The target is a rhodanese-like domain-containing protein from Clostridiaceae.

Target sequence: MYKDIDITESIKLIDENKDLIILDVRTEEEYKEDGYIKNAKLIPLGRLLFSIDELDGYEDSPILVYCRRGSRSMQACEILEDNGFTELYNMMGGFSKLVNEGPKELWNK

Starting antibody Fv, numbered sequentially along each chain: VH: EVQLQQSGAELVKPGASVKLSCTASGFPFPLLYVHWVKQRPEKGLEWIGRIYVKFSKLKYDPKFQDKATITADTSSNTAYLQLSSLTSEDTAVYYCAGAYASPLDYWGQGTTLTVSS VL: DIQMTQSPASLSASVGETVTITCRASGNIGEDLAWYQQKQGKSPQLLVYNADDLADGVPSRFSGSGSGTQYSLKINSLQPEDFGSYYCQHGLRGLPTFGGGTKLEIK

Structure prediction before any mutation:
């Protein structure tokens, strides 16, 4: 079961968890044009199932999943859960909310 | 490209069972989510359930949990919908739809099921 | 369980007009909303997912919007091929639920 967490909780998770995997499921265009969370791994939702082996070994690691506003990342969490991933966090509000409300040092453009 | 080919129309008697099929091509079948959707005449779309083929992970609408059984056979790239204890309420078009990255991207052509005495 | 209320149930419009179809969820669905088009006698086809992302090959005159519990599909400058039925769907968090549908007819 994945957990929805808000931007404040997401920032805290990033700051406090050195083992955190940050998974960006937006498009490559969004990643390049809109910016991204520092150290995020990009696997667009459209390729996630084809590319699930890029996450081999992290099935029990904490993973924060985000997209632009939280919908694609919700779907990604369900896919990952169905594929044996056990500690999943969906960032509510997504990258858009982080850019508007969060600290600028957490993301690149 | 994903293509879903459904089995042909069925005419069955009340009380019987029927097994509808949906054969996929153009995509690694184990990675597919196969959904089943019911559409009665002049009614909207009703989601029945789905299977994630790789691990046979099932999800059903509670309304259909005692009516429908979804299975998949990776050797034939085919998903199945079995409907039991048929009544006139089961007369409908049944669609299979495939997904792997988004909501229902790929739809079969539909199978018409008629339940009649 | 999330209920989807779609309105209007039917809509008459002329080619070239702009129309809006709405969908209300009984709870926050986090933009986990899709729109489908179904032409008479055909299978549904995906138009929009994630509330505002167009599916491949969908003309730009279609656009989705919304957040929380309120969502809309807008069709600018209607074309003859746009007439048919439209359905919203909440799909991922709970049990997938379709809205009741909107039949878009030529005036």

All structures and binding outcomes described here were computed, and none was measured.

The first variant combined heavy Y33→W + light G30→D. Heavy Y33, in CDR-H1, lay against target L49 and D82 and hydrogen-bonded to D82, while light G30, in CDR-L1, only grazed target S71 and M74. Predicted binding was far weaker, and the variant could not be placed reliably on the target. Tryptophan is bulkier than tyrosine and lacks its hydroxyl, which may have spoiled the fit at D82, but either substitution could have been responsible.

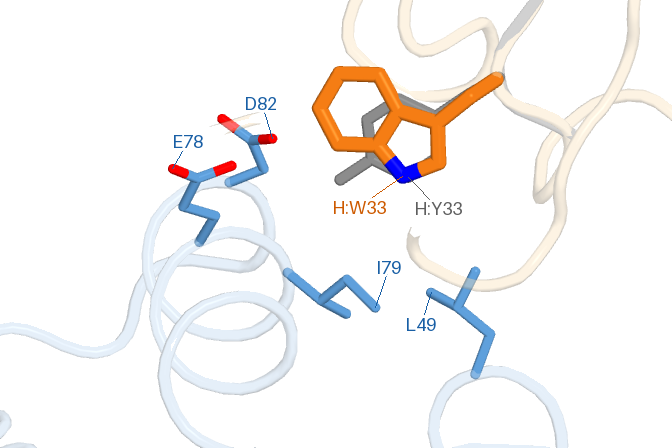
Heavy Y33→W overlaid on the earlier pose, with the old side chain gray, the new one orange, and target L49, E78, I79 and D82 blue. Here and below, any dashes link polar atoms that lie close in one sampled model; the text follows the consensus of the predictions, so the two can differ.

Heavy Y52→G removed a CDR-H2 ring that touched target L49, D82 and N83 and hydrogen-bonded to N83. This left predicted binding much weaker than in the starting design, which remained the baseline. Again no dependable pose emerged. Glycine offers neither a packing surface nor a side-chain hydrogen bond, and it may also have loosened the loop.

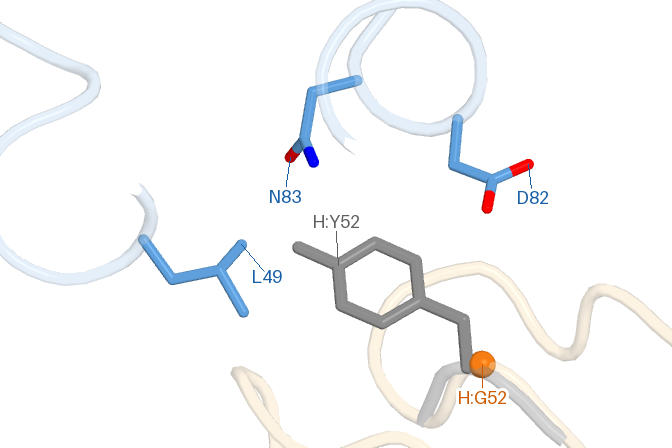
Heavy Y52→G overlaid on the earlier pose, with target L49, D82 and N83.

Light E31→Y replaced a CDR-L1 residue that had a backbone hydrogen bond with target S71. Predicted binding was stronger, and the variant became the baseline. The tyrosine rested against target R69, and light N50 gained a backbone hydrogen bond with that same residue. An aromatic ring can lie along an arginine's long side chain and flat tip, which probably suited this target loop.

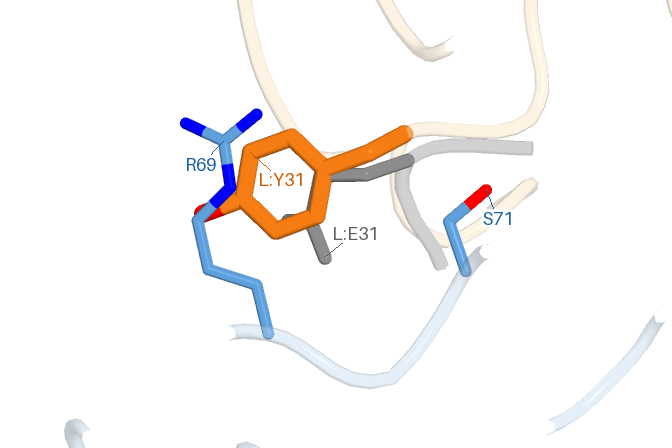
Light E31→Y, with target R69 and S71.

Light Y31→D then exchanged the ring lying against target R69 for a short acid. The result was weaker predicted binding, so tyrosine stayed. Aspartate restored the backbone hydrogen bond with target S71, but light N50 lost its bond with R69. Neither acid at this position formed a salt bridge with the arginine, suggesting that packing mattered more here than opposite charge.

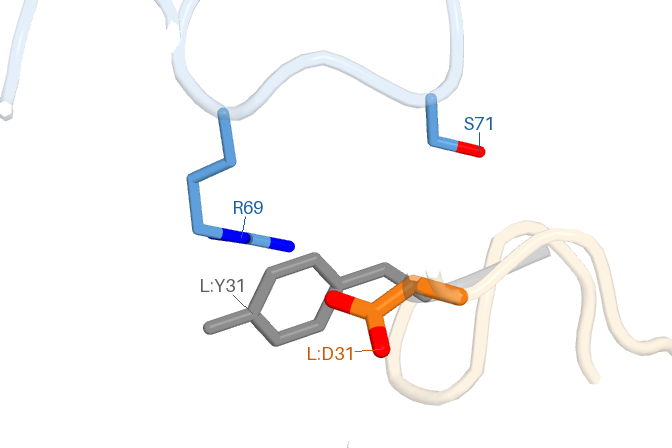
Light Y31→D, with target R69 and S71.

Light D52→W altered a CDR-L2 aspartate that formed salt bridges with target R68 and R69. Predicted binding became far weaker, and the substitution was dropped. Tryptophan found no lasting contact, light N50 lost its bond with R69, and light R93 came away from target M74. Charge pairing seems to have been this position's job, and a large neutral ring could not supply it.

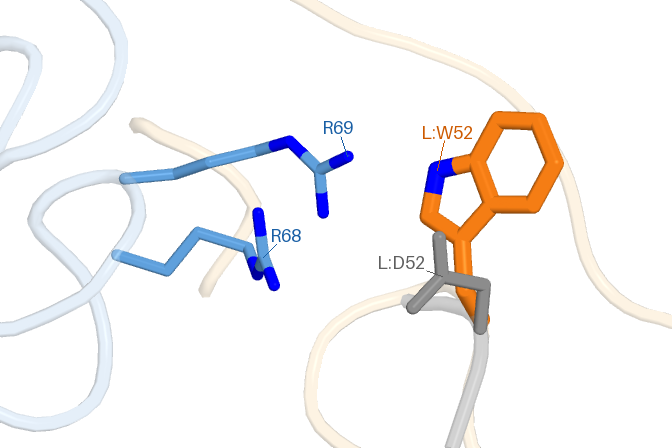
Light D52→W, with target R68 and R69.

Next came heavy F55→I + light D53→E. Heavy F55, in CDR-H2, leaned on target N83, and light D53, in CDR-L2, just brushed target R68. With both changes, predicted binding was weaker, and neither was kept. The isoleucine touched target D82, while the glutamate formed a salt bridge with target R72 but also approached the negatively charged target E30. Heavy K54 gained a hydrogen bond to N83, heavy K57 replaced heavy R50 as the salt-bridge partner of D82, and heavy L31 left target F50. Repulsion and lost packing may have outweighed the new bonds, though the substitutions' effects could not be separated.

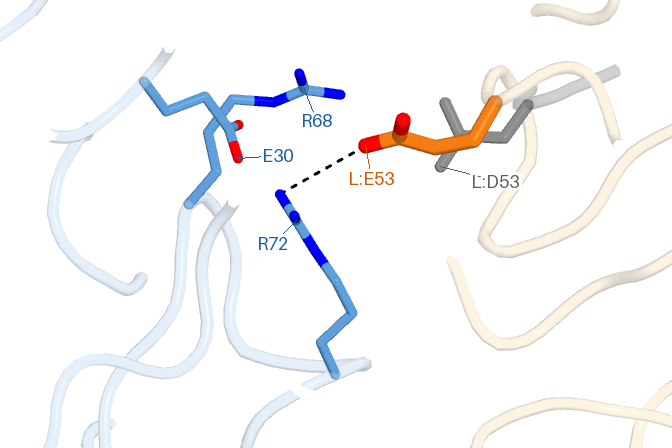
Light D53→E, with target E30, R68 and R72.

Heavy F55→R + light G30→R revisited the phenylalanine against target N83 and the glycine skimming target S71 and M74. The pair gave stronger predicted binding and was carried forward. Heavy R55 kept the contact with N83 and added a hydrogen bond to its backbone. Light R30 reached a salt bridge with target D4 and lay against M74, and light R93 gained a backbone hydrogen bond with target E78. Arginine's reach and charged tip plausibly served both sites, but neither substitution was tested alone.

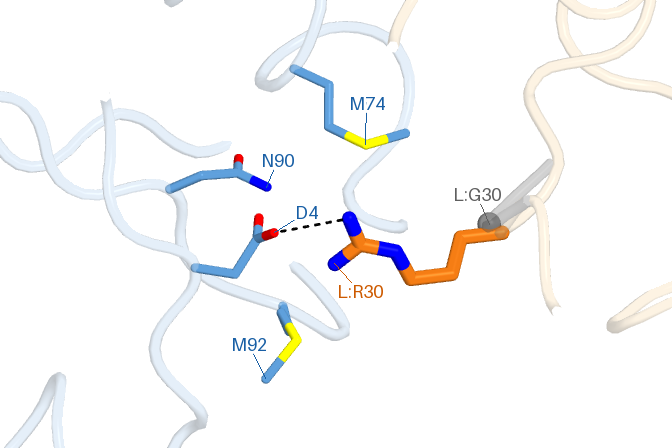
Light G30→R, with target D4, M74, N90 and M92.

In heavy P28→L + light D32→L, the CDR-H1 proline had rested on target F50, and the CDR-L1 aspartate had made only glancing contact with target S71 and M74. Predicted binding was stronger again, making this the baseline. Heavy L28 stayed on F50, light L32 settled against target S71, M74 and Q75, and light L92 gained contact with M74. Meanwhile, heavy F27 left F50, light N50 lost its hydrogen bond to S71, and light D52 lost its salt bridge with target R68. Replacing a charge with a hydrophobic side chain beside methionine was a plausible benefit, although the heavy substitution may also have contributed.

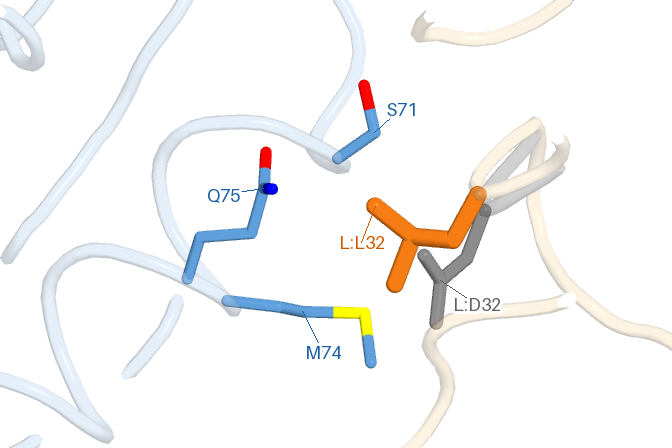
Light D32→L, with target S71, M74 and Q75.

Heavy K57→G + heavy Y100→R changed a CDR-H2 lysine touching target D82 and a CDR-H3 tyrosine covering target L49 and F50. Far weaker predicted binding followed, and the baseline stood. The glycine had no persistent contact, and the arginine hardly reached target L49, F50 and I79, although light R93 gained a hydrogen bond to target Y2. A charged side chain was probably a poor cover for that hydrophobic patch, but losing the lysine could have mattered too.

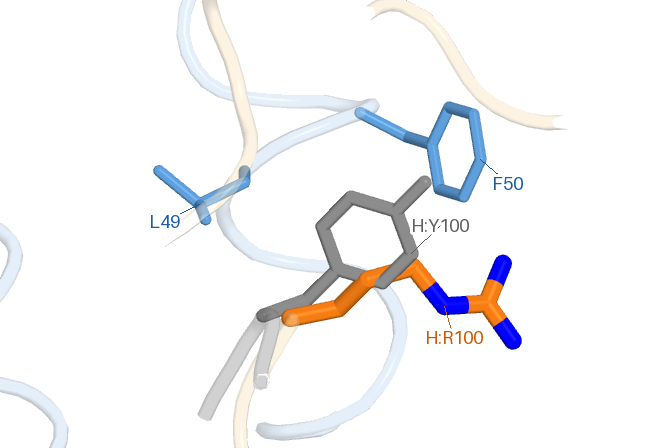
Heavy Y100→R, with target L49 and F50.

Light R93→K kept the charge of a CDR-L3 residue that lay against target Y2 and formed a salt bridge with target D4. Predicted binding was essentially unchanged, and arginine was retained. Lysine made only marginal contact with target Y2, D4 and E78. The arginine's close contacts were apparently dispensable, perhaps because light R30 also paired with D4 in the baseline.

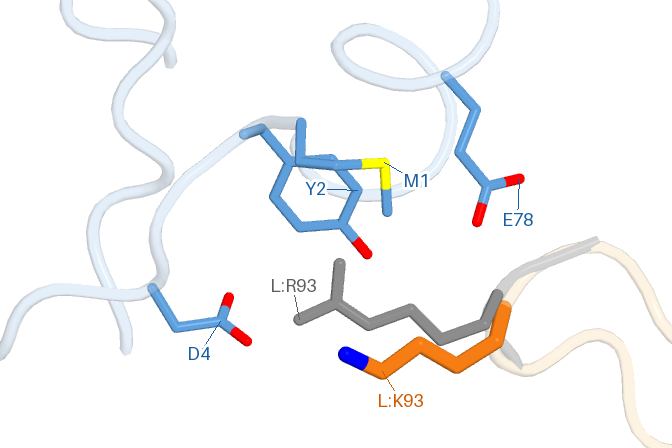
Light R93→K, with target M1, Y2, D4 and E78.

Heavy A99→S + light L92→I involved a CDR-H3 alanine with no regular target contact and a CDR-L3 leucine against target M74. The pair made little difference to predicted binding and was not adopted. Serine likewise stayed clear of the target, and isoleucine still touched M74, so these conservative changes probably left the interface much as it was.

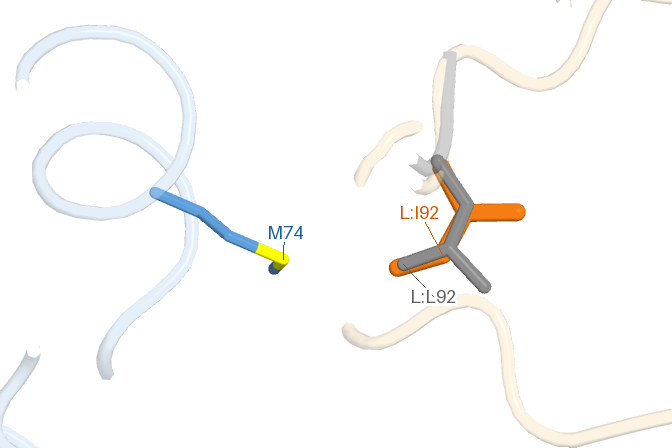
Light L92→I, with target M74.

Heavy L28→Y + light G94→S replaced the leucine on target F50 and a CDR-L3 glycine that had a backbone hydrogen bond with target E78. Predicted binding was much weaker, so both were discarded. Tyrosine still touched F50, but serine lost the bond with E78. Light L92 shifted from target M74 to Q75, and light N50 gained a hydrogen bond to Q75. The loop may have needed a backbone shape that glycine adopts easily, or the tyrosine may have been too large.

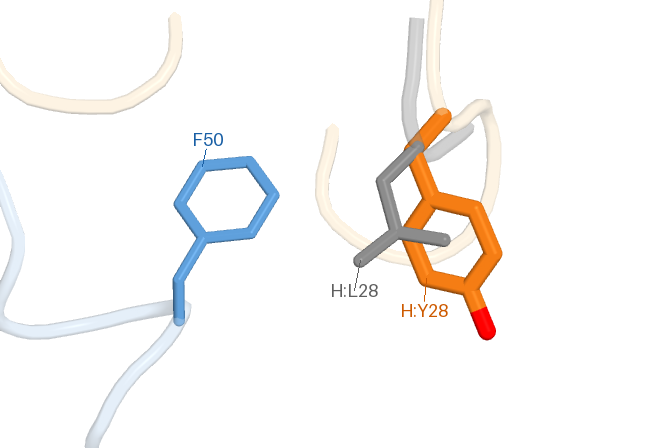
Heavy L28→Y, with target F50.

Light L92→I was also tried alone, changing only the leucine against target M74. Predicted binding held about level, and the baseline kept leucine. Isoleucine preserved the contact, and light R93 gained a hydrogen bond to target Y2. Either branched hydrophobic side chain appeared adequate beside the methionine.

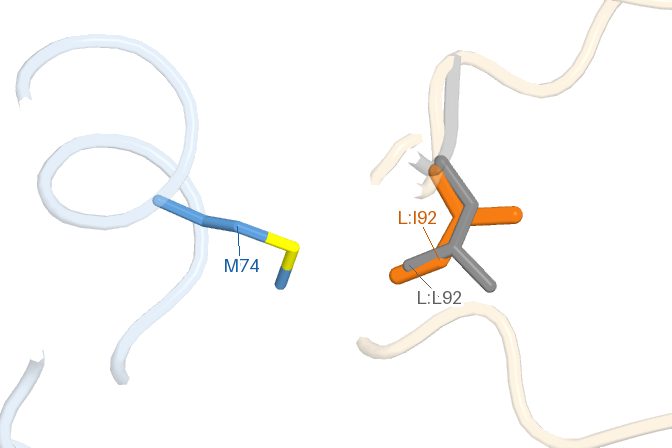
Light L92→I as a single substitution, with target M74.

Heavy L31→Y enlarged a CDR-H1 residue nestled against target L49 and F50. That change made predicted binding far weaker and was rejected. Tyrosine touched the same target residues, so the contacts did not explain the loss. Its larger, more rigid ring or its polar hydroxyl may have fitted the space poorly.

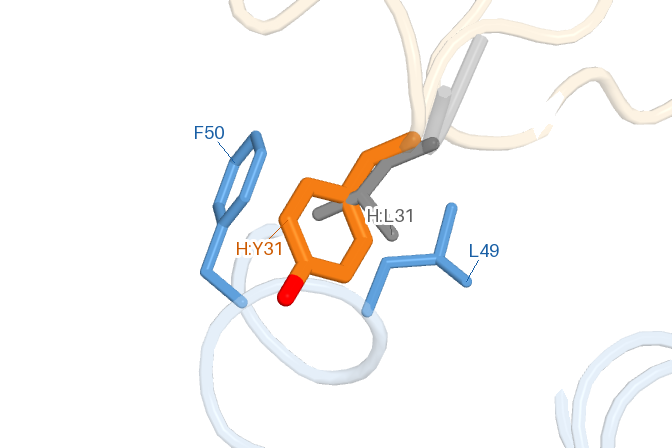
Heavy L31→Y, with target L49 and F50.

Heavy S102→T added a methyl group to a CDR-H3 residue that had a backbone hydrogen bond with target Q75. There was no appreciable change in predicted binding, and serine stayed. Threonine kept the bond, as might be expected when the side chains are so similar.

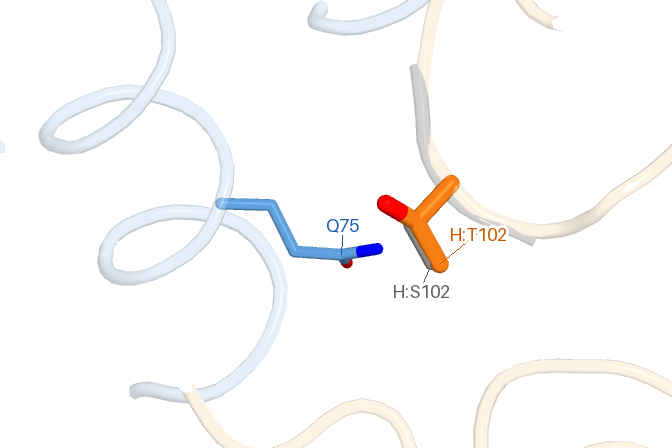
Heavy S102→T, with target Q75.

The best design overall carried heavy P28→L + heavy F55→R + light G30→R + light E31→Y + light D32→L. Its predicted binding was far stronger than the starting design's, and its interface was modelled with confidence.

Final sequences: VH: EVQLQQSGAELVKPGASVKLSCTASGFLFPLLYVHWVKQRPEKGLEWIGRIYVKRSKLKYDPKFQDKATITADTSSNTAYLQLSSLTSEDTAVYYCAGAYASPLDYWGQGTTLTVSS VL: DIQMTQSPASLSASVGETVTITCRASGNIRYLLAWYQQKQGKSPQLLVYNADDLADGVPSRFSGSGSGTQYSLKINSLQPEDFGSYYCQHGLRGLPTFGGGTKLEIK

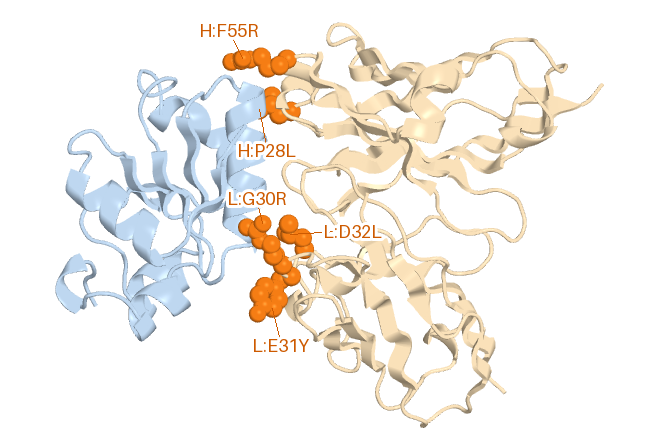
The final complex, with the target pale blue, the binder pale orange, and side chains that differ from the start as orange spheres.

On the heavy chain, the predictions favored covering target L49 and F50 with L28, L31 and Y100, and meeting target D82 and N83 with the hydrogen-bonding rings of Y33 and Y52 and the basic R50, R55 and K57. On the light chain, they favored hydrophobic side chains at 32 and 92 beside target M74, tyrosine at 31 and aspartate at 52 for target R69, and positive charge at 30 and 93 near target D4. Conservative exchanges were tolerated at light 92 and 93 and heavy 99 and 102.

The clearest changes to avoid were removing the ring of heavy Y52, putting tyrosine at heavy 31, replacing light D52 with a bulky neutral residue, and placing an acid at light 31. On the less certain evidence of paired substitutions, the predictions also favored keeping heavy Y33, K57 and Y100 and light G94, avoiding a large ring at heavy 28, and keeping acids away from target E30.